# Side-chain swaps in a nanobody against a putative quinol monooxygenase

The target is a putative quinol monooxygenase from Plasticicumulans sp., possibly a single domain of it: MLTVIARIEARPEFAACLKQAMLALLAPTRAEPGCLAYELLESSDDPALIFFHERWADRDALEAHWQSAHLLAYRDATKGWIDRRELTVLRPVEP

The starting binder is a nanobody (VHH) of 124 residues: QVQLQESGGGLVQTGGSLRLSCKASGRTDNLVSMAWSRQAPGKQREFVASIDVIDGTTYYSGSVKGRFTVSRDNAKETVYLQMNDLKPEDSAVYYCAAIYLDLGGLVLRLYEYWGRGTQVTVSS

Predicted complex (target, then binder):
């Protein structure tokens, strides 16, 4: 099981459009094999700071997601709307 | 066929206030945001403020944050820019924009429509 946190700093003039494009990712991504959770979150203090919080069954599912038509189209359409993007892939720390 | 008409510009002293308004007509489907930008002579147009039409969230450039307020009436036909504590560097032509996003299928298309602008001049 993998957790993914994507931190996105939107350009303020495009933040509203970016949020709509991000919302449109939720249904097709949640339907992907191996998608266990896919949440869109925004900072309570800065509405231009937006996060995806994701859980994937394994690396193969996550890599298939990165090649999905809906994600690639989203990335292409929105690349000029984002100031900074940071993605972190995580696994649980076992006792 | 989206038409945007700005009004409320004029001459004001440093420290003064103005309220701009912009009425949008023609089409409102897929409207996501209404925004204000400005252009001073010899400079590129720069973002000032915007409002998310769906949830009302507002966004500001750092240069105007705390001094300017963008708002929209409940009829969703008019957006306003309240400009307080005006400075000579705020002098510019202010443009209103309406921003549409088509989300059908895998192709996302953004459409921007701009007004003709209204002059704001801040004297010292």
């Amino acid at each position: 099981m993998l957790t993914v946190i994507a931190r996105i700093e939107a350009r303020p003039e495009f933040a509203a459009c970016l949020k709509q494009a991000m919302l449109a990712l939720l249904a097709p991504t949640r339907a992907e094999p191996g998608c266990l959770a896919y949440e869109l979150l925004e900072s309570s203090d800065d509405p231009a700071l937006i996060f995806f919080h994701e859980r994937w069954a394994d690396r193969d599912a996550l890599e298939a997601h990165w090649q999905s038509a809906h994600l690639l189209a989203y990335r292409d359409a929105t690349k000029g709307w984002i100031d900074r993007r940071e993605l972190t892939v995580l696994r649980p720390v076992e006792p | 066929q989206v038409q945007l008409q700005e009004s409320g510009g004029g001459l004001v002293q440093t420290g003064g206030s103005l309220r701009l308004s912009c009425k949008a007509s023609g089409r409102t489907d897929n409207l996501v945001s209404m925004a204000w930008s400005r252009q001073a002579p010899g400079k590129q147009r720069e973002f000032v403020a915007s409002i998310d039409v769906i949830d009302g969230t507002t966004y500001y450039s750092g240069s105007v944050k705390g001094r300017f307020t963008v708002s929209r009436d409940n009829a969703k036909e008019t957006v306003y820019l309240q400009m307080n504590d005006l400075k000579p560097e705020d002098s510019a032509v202010y443009y209103c924009a309406a921003i549409y996003l088509d989300l059908g299928g895998l192709v996302l298309r953004l459409y921007e429509y701009w007004g003709r602008g209204t002059q704001v001049t801040v004297s010292s």

The site is mostly helical, comprising target residues between P12 and A24 and between A69 and W81, together with loop residues P47 and A48. The nanobody's CDR3 covers a largely nonpolar surface that includes F14, C17, A21 and W81. CDR1 and CDR2 meet the target around A16 and Q20, CDR2 also reaches the loop, and framework residue F47 rests against target P12 and E13.

All structures and outcomes here are computed predictions, and none is an experimental measurement. Numbering is sequential along each chain and follows no antibody scheme. Each mutant is made from, and compared with, the template, meaning the best design so far. All swaps are in the binder.

## D102R

D102 in CDR3 has no stable contact with the target. Reversing its charge with arginine is predicted to improve binding, and the mutant becomes the template. R102 finds no lasting partner either, so the contacts do not explain the gain.

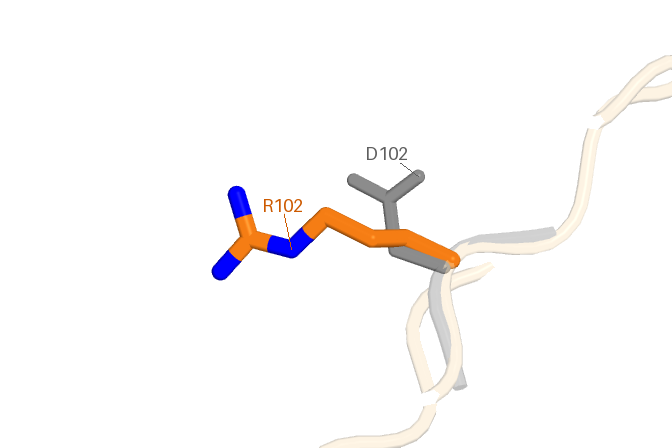
The D102R swap, with the old side chain gray and the new one orange; target residues, blue in close-ups, are too distant to appear. Here and below, any dashes link polar atoms that lie close in one sampled model; the text counts only contacts that most of the models share.

## L106H

Histidine replaces CDR3 residue L106, which lies against target A69, H70 and A73. The swap is predicted to impair binding and is dropped. H106 only grazes A73, and binder L103 loses its contact with target Q20. A polar ring probably suits this alanine-rich patch less well than leucine does.

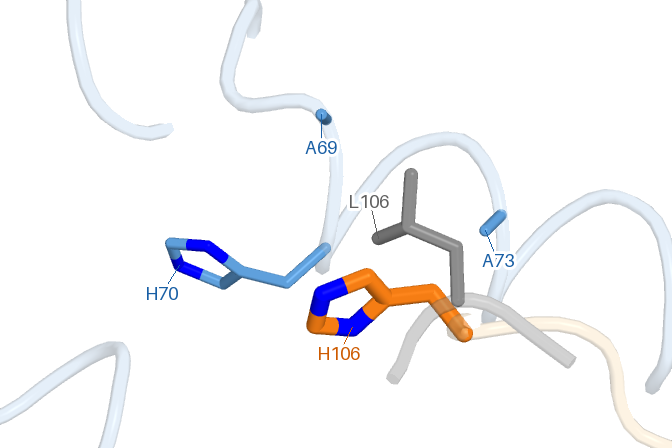
L106H with target A69, H70 and A73.

## D52V

In CDR2, D52 sits against target A16 and is changed to valine. This is predicted to impair binding severely, so the template stands. The mutant cannot be placed reliably on the target. Aspartate may support the shape of CDR2, but its contact with alanine does not account for so large a loss.

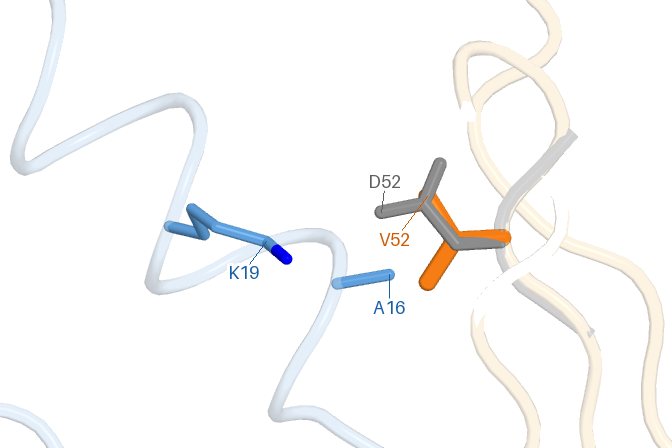
D52V overlaid on the template's pose, with target A16 and K19.

## I54K, L103I and L108F

I54 in CDR2 and L103 in CDR3, both touching target Q20, become lysine and isoleucine. L108 in CDR3, which meets target A21, A77 and W81, becomes phenylalanine. Together the swaps are predicted to improve binding, and all are carried forward.

K54 only brushes Q20, while I103 settles against target A24. F108 keeps A21 and A77, and trades W81 for A73 and Y74. Broader nonpolar coverage of the helices may help, although no swap can be credited alone.

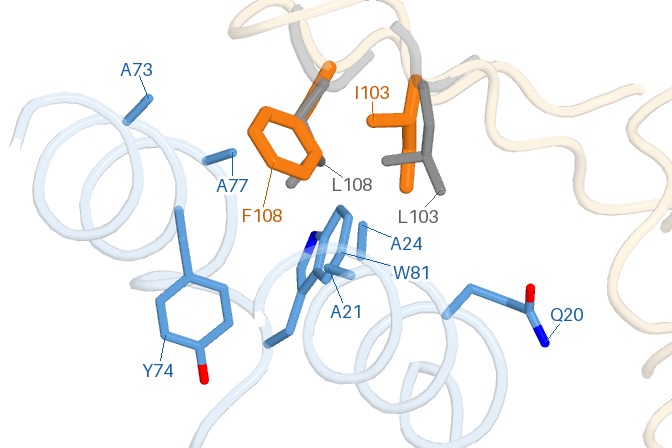
L108F and L103I with target Q20, A21, A24, A73, Y74, A77 and W81.

## Y59T and L101S

Y59 in CDR2 contacts target P12, A15, P47 and A48 and hydrogen-bonds to K19, while L101 in CDR3 lies against target C17 and W81. Replacing them with threonine and serine is predicted to impair binding greatly, and neither swap is kept. No dependable bound arrangement emerges. Small polar side chains probably leave both surfaces uncovered, but their effects cannot be separated.

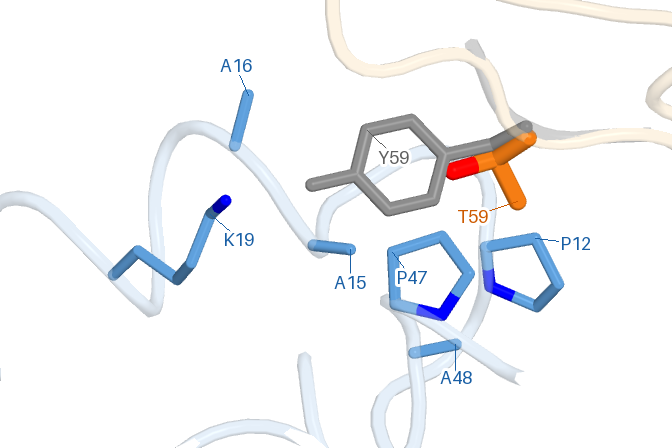
Y59T overlaid on the template's pose, with target P12, A15, A16, K19, P47 and A48.

## I99F and E112I

Within CDR3, phenylalanine replaces I99, which skims target E13 and C17, and isoleucine replaces E112, which skims target F14. The pair is predicted to improve binding and enters the template.

F99 sits firmly against E13, F14 and C17, although binder L110 loses C17. I112 remains marginal at F14. The larger ring plausibly fills spare room, but removing a charge near F14 could also contribute.

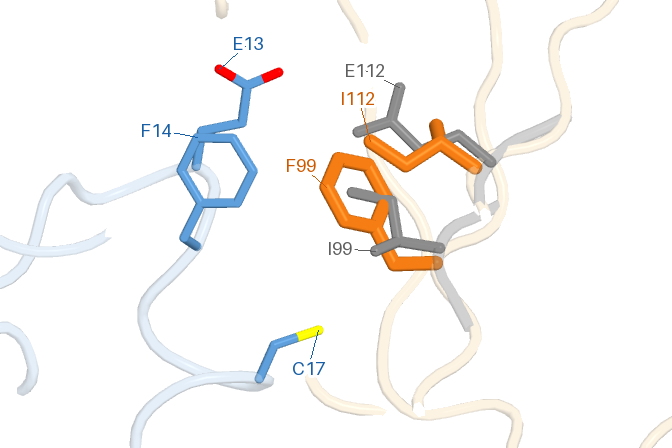
I99F and E112I with target E13, F14 and C17.

## D55I

D55 in CDR2 forms a salt bridge with target K19 in the starting design, but hardly reaches it in the template. Isoleucine here is predicted to leave binding about the same and is not adopted. I55 makes no persistent contact, suggesting that the charge pair contributes little by this stage.

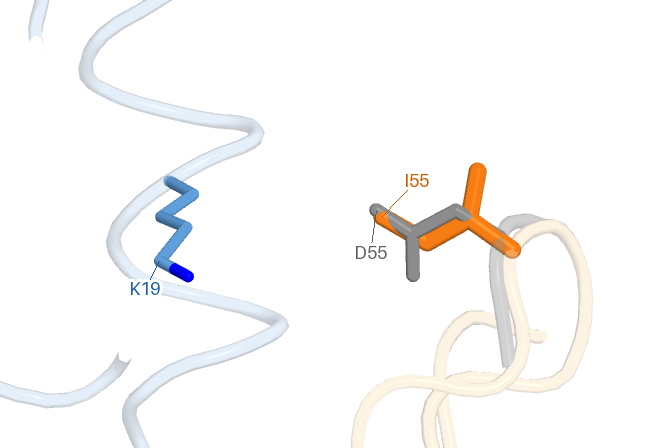
D55I with target K19.

## V32F

V32 in CDR1, nestled against target A16, C17 and Q20, becomes phenylalanine. The swap is predicted to impair binding sharply, and valine stays. F32 retains only Q20, and binder F99 loses target E13. The ring is probably too large for this space and disturbs the neighbouring fit.

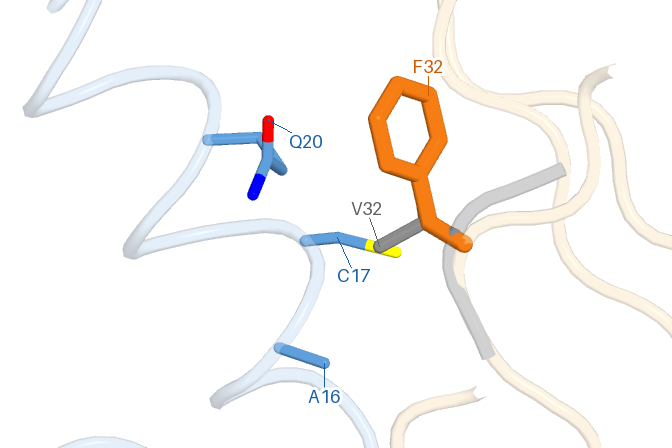
V32F with target A16, C17 and Q20.

## F99Y

Tyrosine adds a hydroxyl to CDR3 residue F99, which covers target E13, F14 and C17. Predicted binding is essentially unchanged, so the template keeps phenylalanine. Y99 preserves these contacts and adds a hydrogen bond to E13, whose benefit may be offset by the cost of taking polar groups out of water.

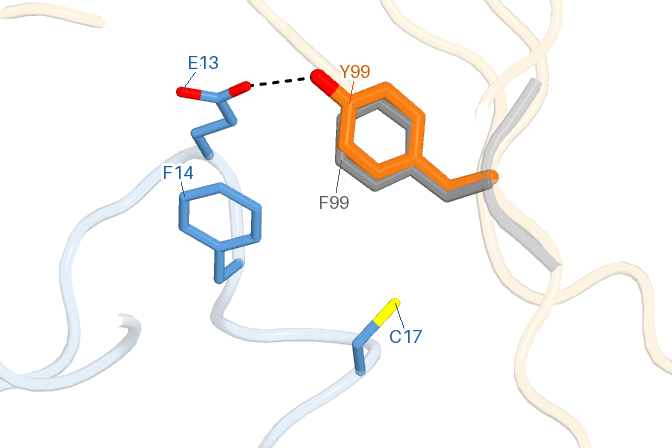
F99Y with target E13, F14 and C17.

## V32Y and L110P

This mutant puts tyrosine at V32, beside target A16, C17 and Q20, and proline at CDR3 residue L110, beside target F14 and W81. The combination is predicted to impair binding heavily and is discarded.

Y32 loses A16 and P110 loses F14. Elsewhere, binder F108 gains target A24, but Y59 loses its hydrogen bond to K19 and L106 leaves A73. Crowding at position 32 would agree with V32F, although proline may also distort CDR3.

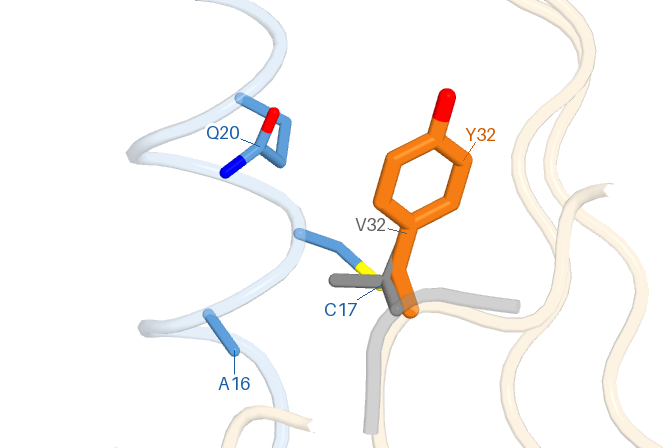
V32Y with target A16, C17 and Q20.

## Y59D

Here the only swap is aspartate for Y59, the ring that spans target P12, A15, P47 and A48 and bonds to K19. It is predicted to impair binding severely, and tyrosine is retained.

Of those partners D59 keeps only P47, and it lies close to the negatively charged target D46. Binder L110 regains C17, while L106 loses A73. Lost ring contacts and charge repulsion probably both contribute.

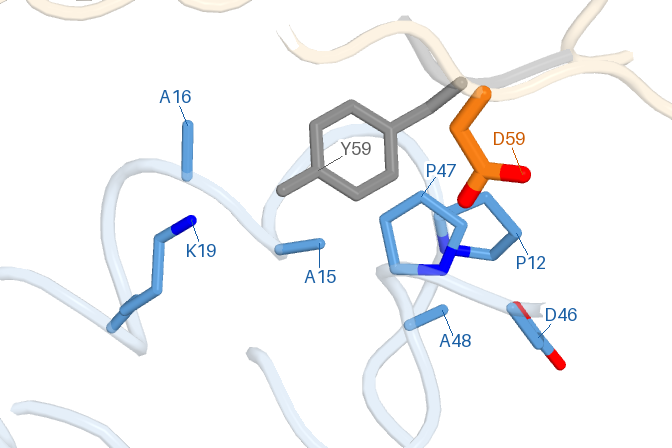
Y59D with target P12, A15, A16, K19, D46, P47 and A48.

## T58Y and F108L

T58 in CDR2, at the edge of target P47, becomes tyrosine, while F108, against target A21, A73, Y74 and A77, returns to leucine. The swaps are predicted to make little difference to binding and are not carried forward.

Y58 still only skirts P47, and L108 holds all but A73. Binder K54 now rests on Q20, and Y59 gains A16 while losing its hydrogen bond to K19. Leucine appears adequate in this setting, which cautions against attributing the earlier gain to L108F alone.

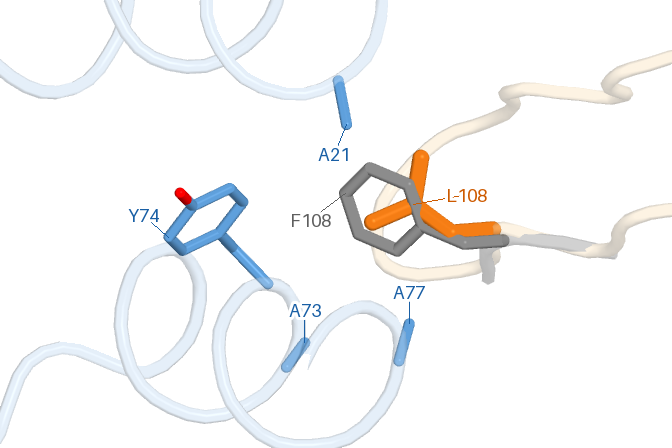
F108L with target A21, A73, Y74 and A77.

## Y59H and F108D

Histidine replaces Y59, between the target's P12 helix and P47 loop, and aspartate replaces F108, on target A21, A73, Y74 and A77. This pairing is predicted to impair binding greatly, leaving the template as it is. The mutant's position on the target is uncertain. Burying a charge at 108 is a plausible cause, but histidine may share responsibility.

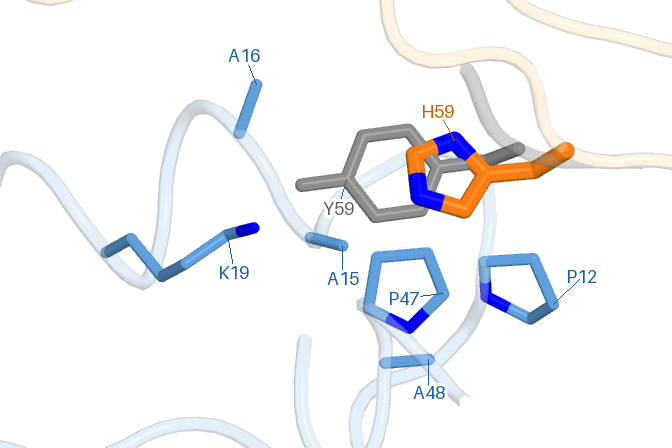
Y59H overlaid on the template's pose, with target P12, A15, A16, K19, P47 and A48.

## Y59K, L106S and I112A

Y59, bridging the same helix and loop, becomes lysine. L106, on target A69, H70 and A73, becomes serine, and I112, just reaching target F14, becomes alanine. The set is predicted to impair binding strongly and is dropped. With no trustworthy model of the complex, loss of nonpolar surface at several positions is only a likely explanation.

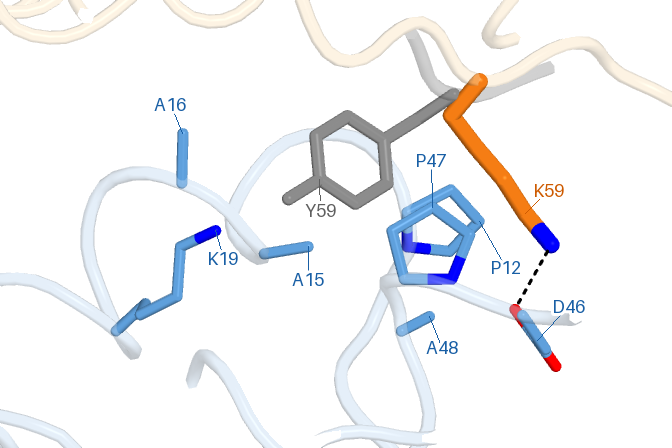
Y59K overlaid on the template's pose, with target P12, A15, A16, K19, D46, P47 and A48.

## Y59F and F108Y

Y59 loses the hydroxyl that bonds to target K19, while F108, on target A21, A73, Y74 and A77, gains one. Binding is predicted to stay about level, and the template is unchanged. Both rings keep their packing partners, and binder K54 gains a hydrogen bond to target Q20. The ring at 59 therefore seems more important than its hydroxyl, although compensation is possible.

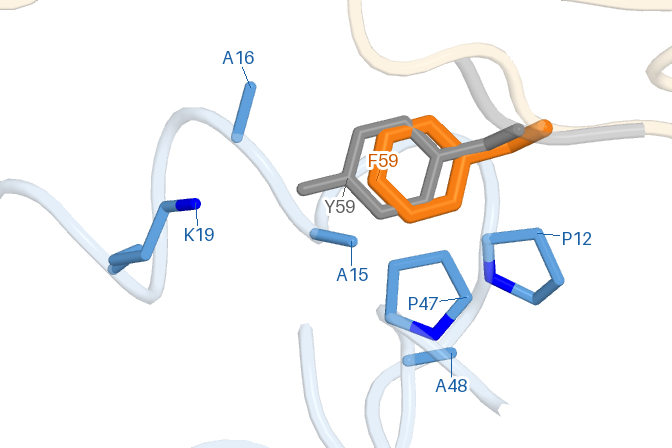
Y59F with target P12, A15, A16, K19, P47 and A48.

## T57D

T57 in CDR2 leans on target P47. Aspartate in its place is predicted to have little effect on binding and is not adopted. D57 keeps P47 and forms a salt bridge with target K19, but also approaches target E42. Attraction and repulsion may roughly cancel.

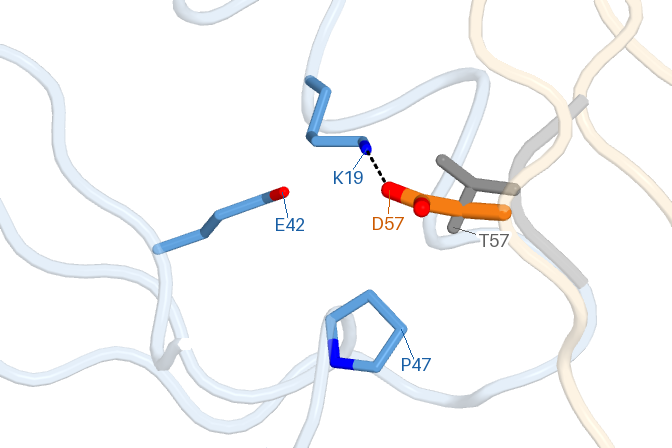
T57D with target K19, E42 and P47.

## The final design: I54K, I99F, D102R, L103I, L108F and E112I

The best design overall is the last template: QVQLQESGGGLVQTGGSLRLSCKASGRTDNLVSMAWSRQAPGKQREFVASIDVKDGTTYYSGSVKGRFTVSRDNAKETVYLQMNDLKPEDSAVYYCAAFYLRIGGLVFRLYIYWGRGTQVTVSS

It is predicted to bind far better than the starting nanobody, and its interface is modelled with confidence.

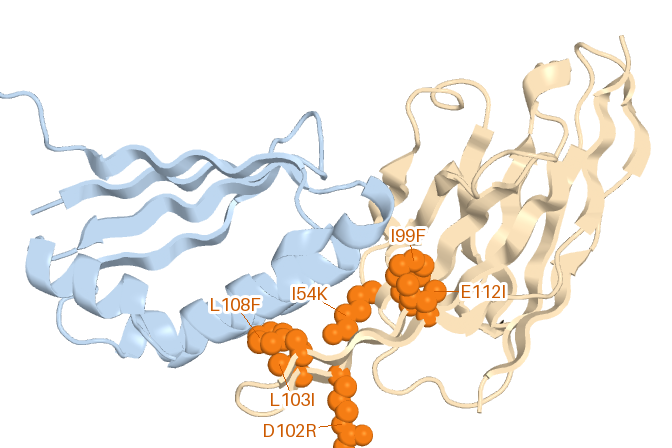
The final complex, with the target pale blue, the binder pale orange and side chains that differ from the start as orange spheres.

## What the target wants from a binder

The predictions favor broad nonpolar coverage of the target's helices by CDR3. This means phenylalanine or tyrosine at binder position 99, against target E13, F14 and C17, and a large uncharged residue at 108, where phenylalanine, tyrosine and leucine all appear acceptable. Leucine is preferred to histidine at 106. Binder L101, I103 and L110 complete the surface, although none is tested alone.

Outside CDR3, the predictions favor a compact valine at 32, aspartate at 52, and tyrosine or phenylalanine at 59 to span helix and loop, with binder F47 and T57 providing flanking contacts. Arginine is preferred to aspartate at CDR3 position 102, for reasons the contacts do not reveal.

The swaps to avoid are bulky rings at 32, valine at 52, an acid at 59 near target D46, and probably small polar or charged residues within the nonpolar CDR3 surface. An added hydrogen bond at 99 or salt bridge at 57 brings no clear predicted gain, suggesting that close nonpolar fit matters more at this site.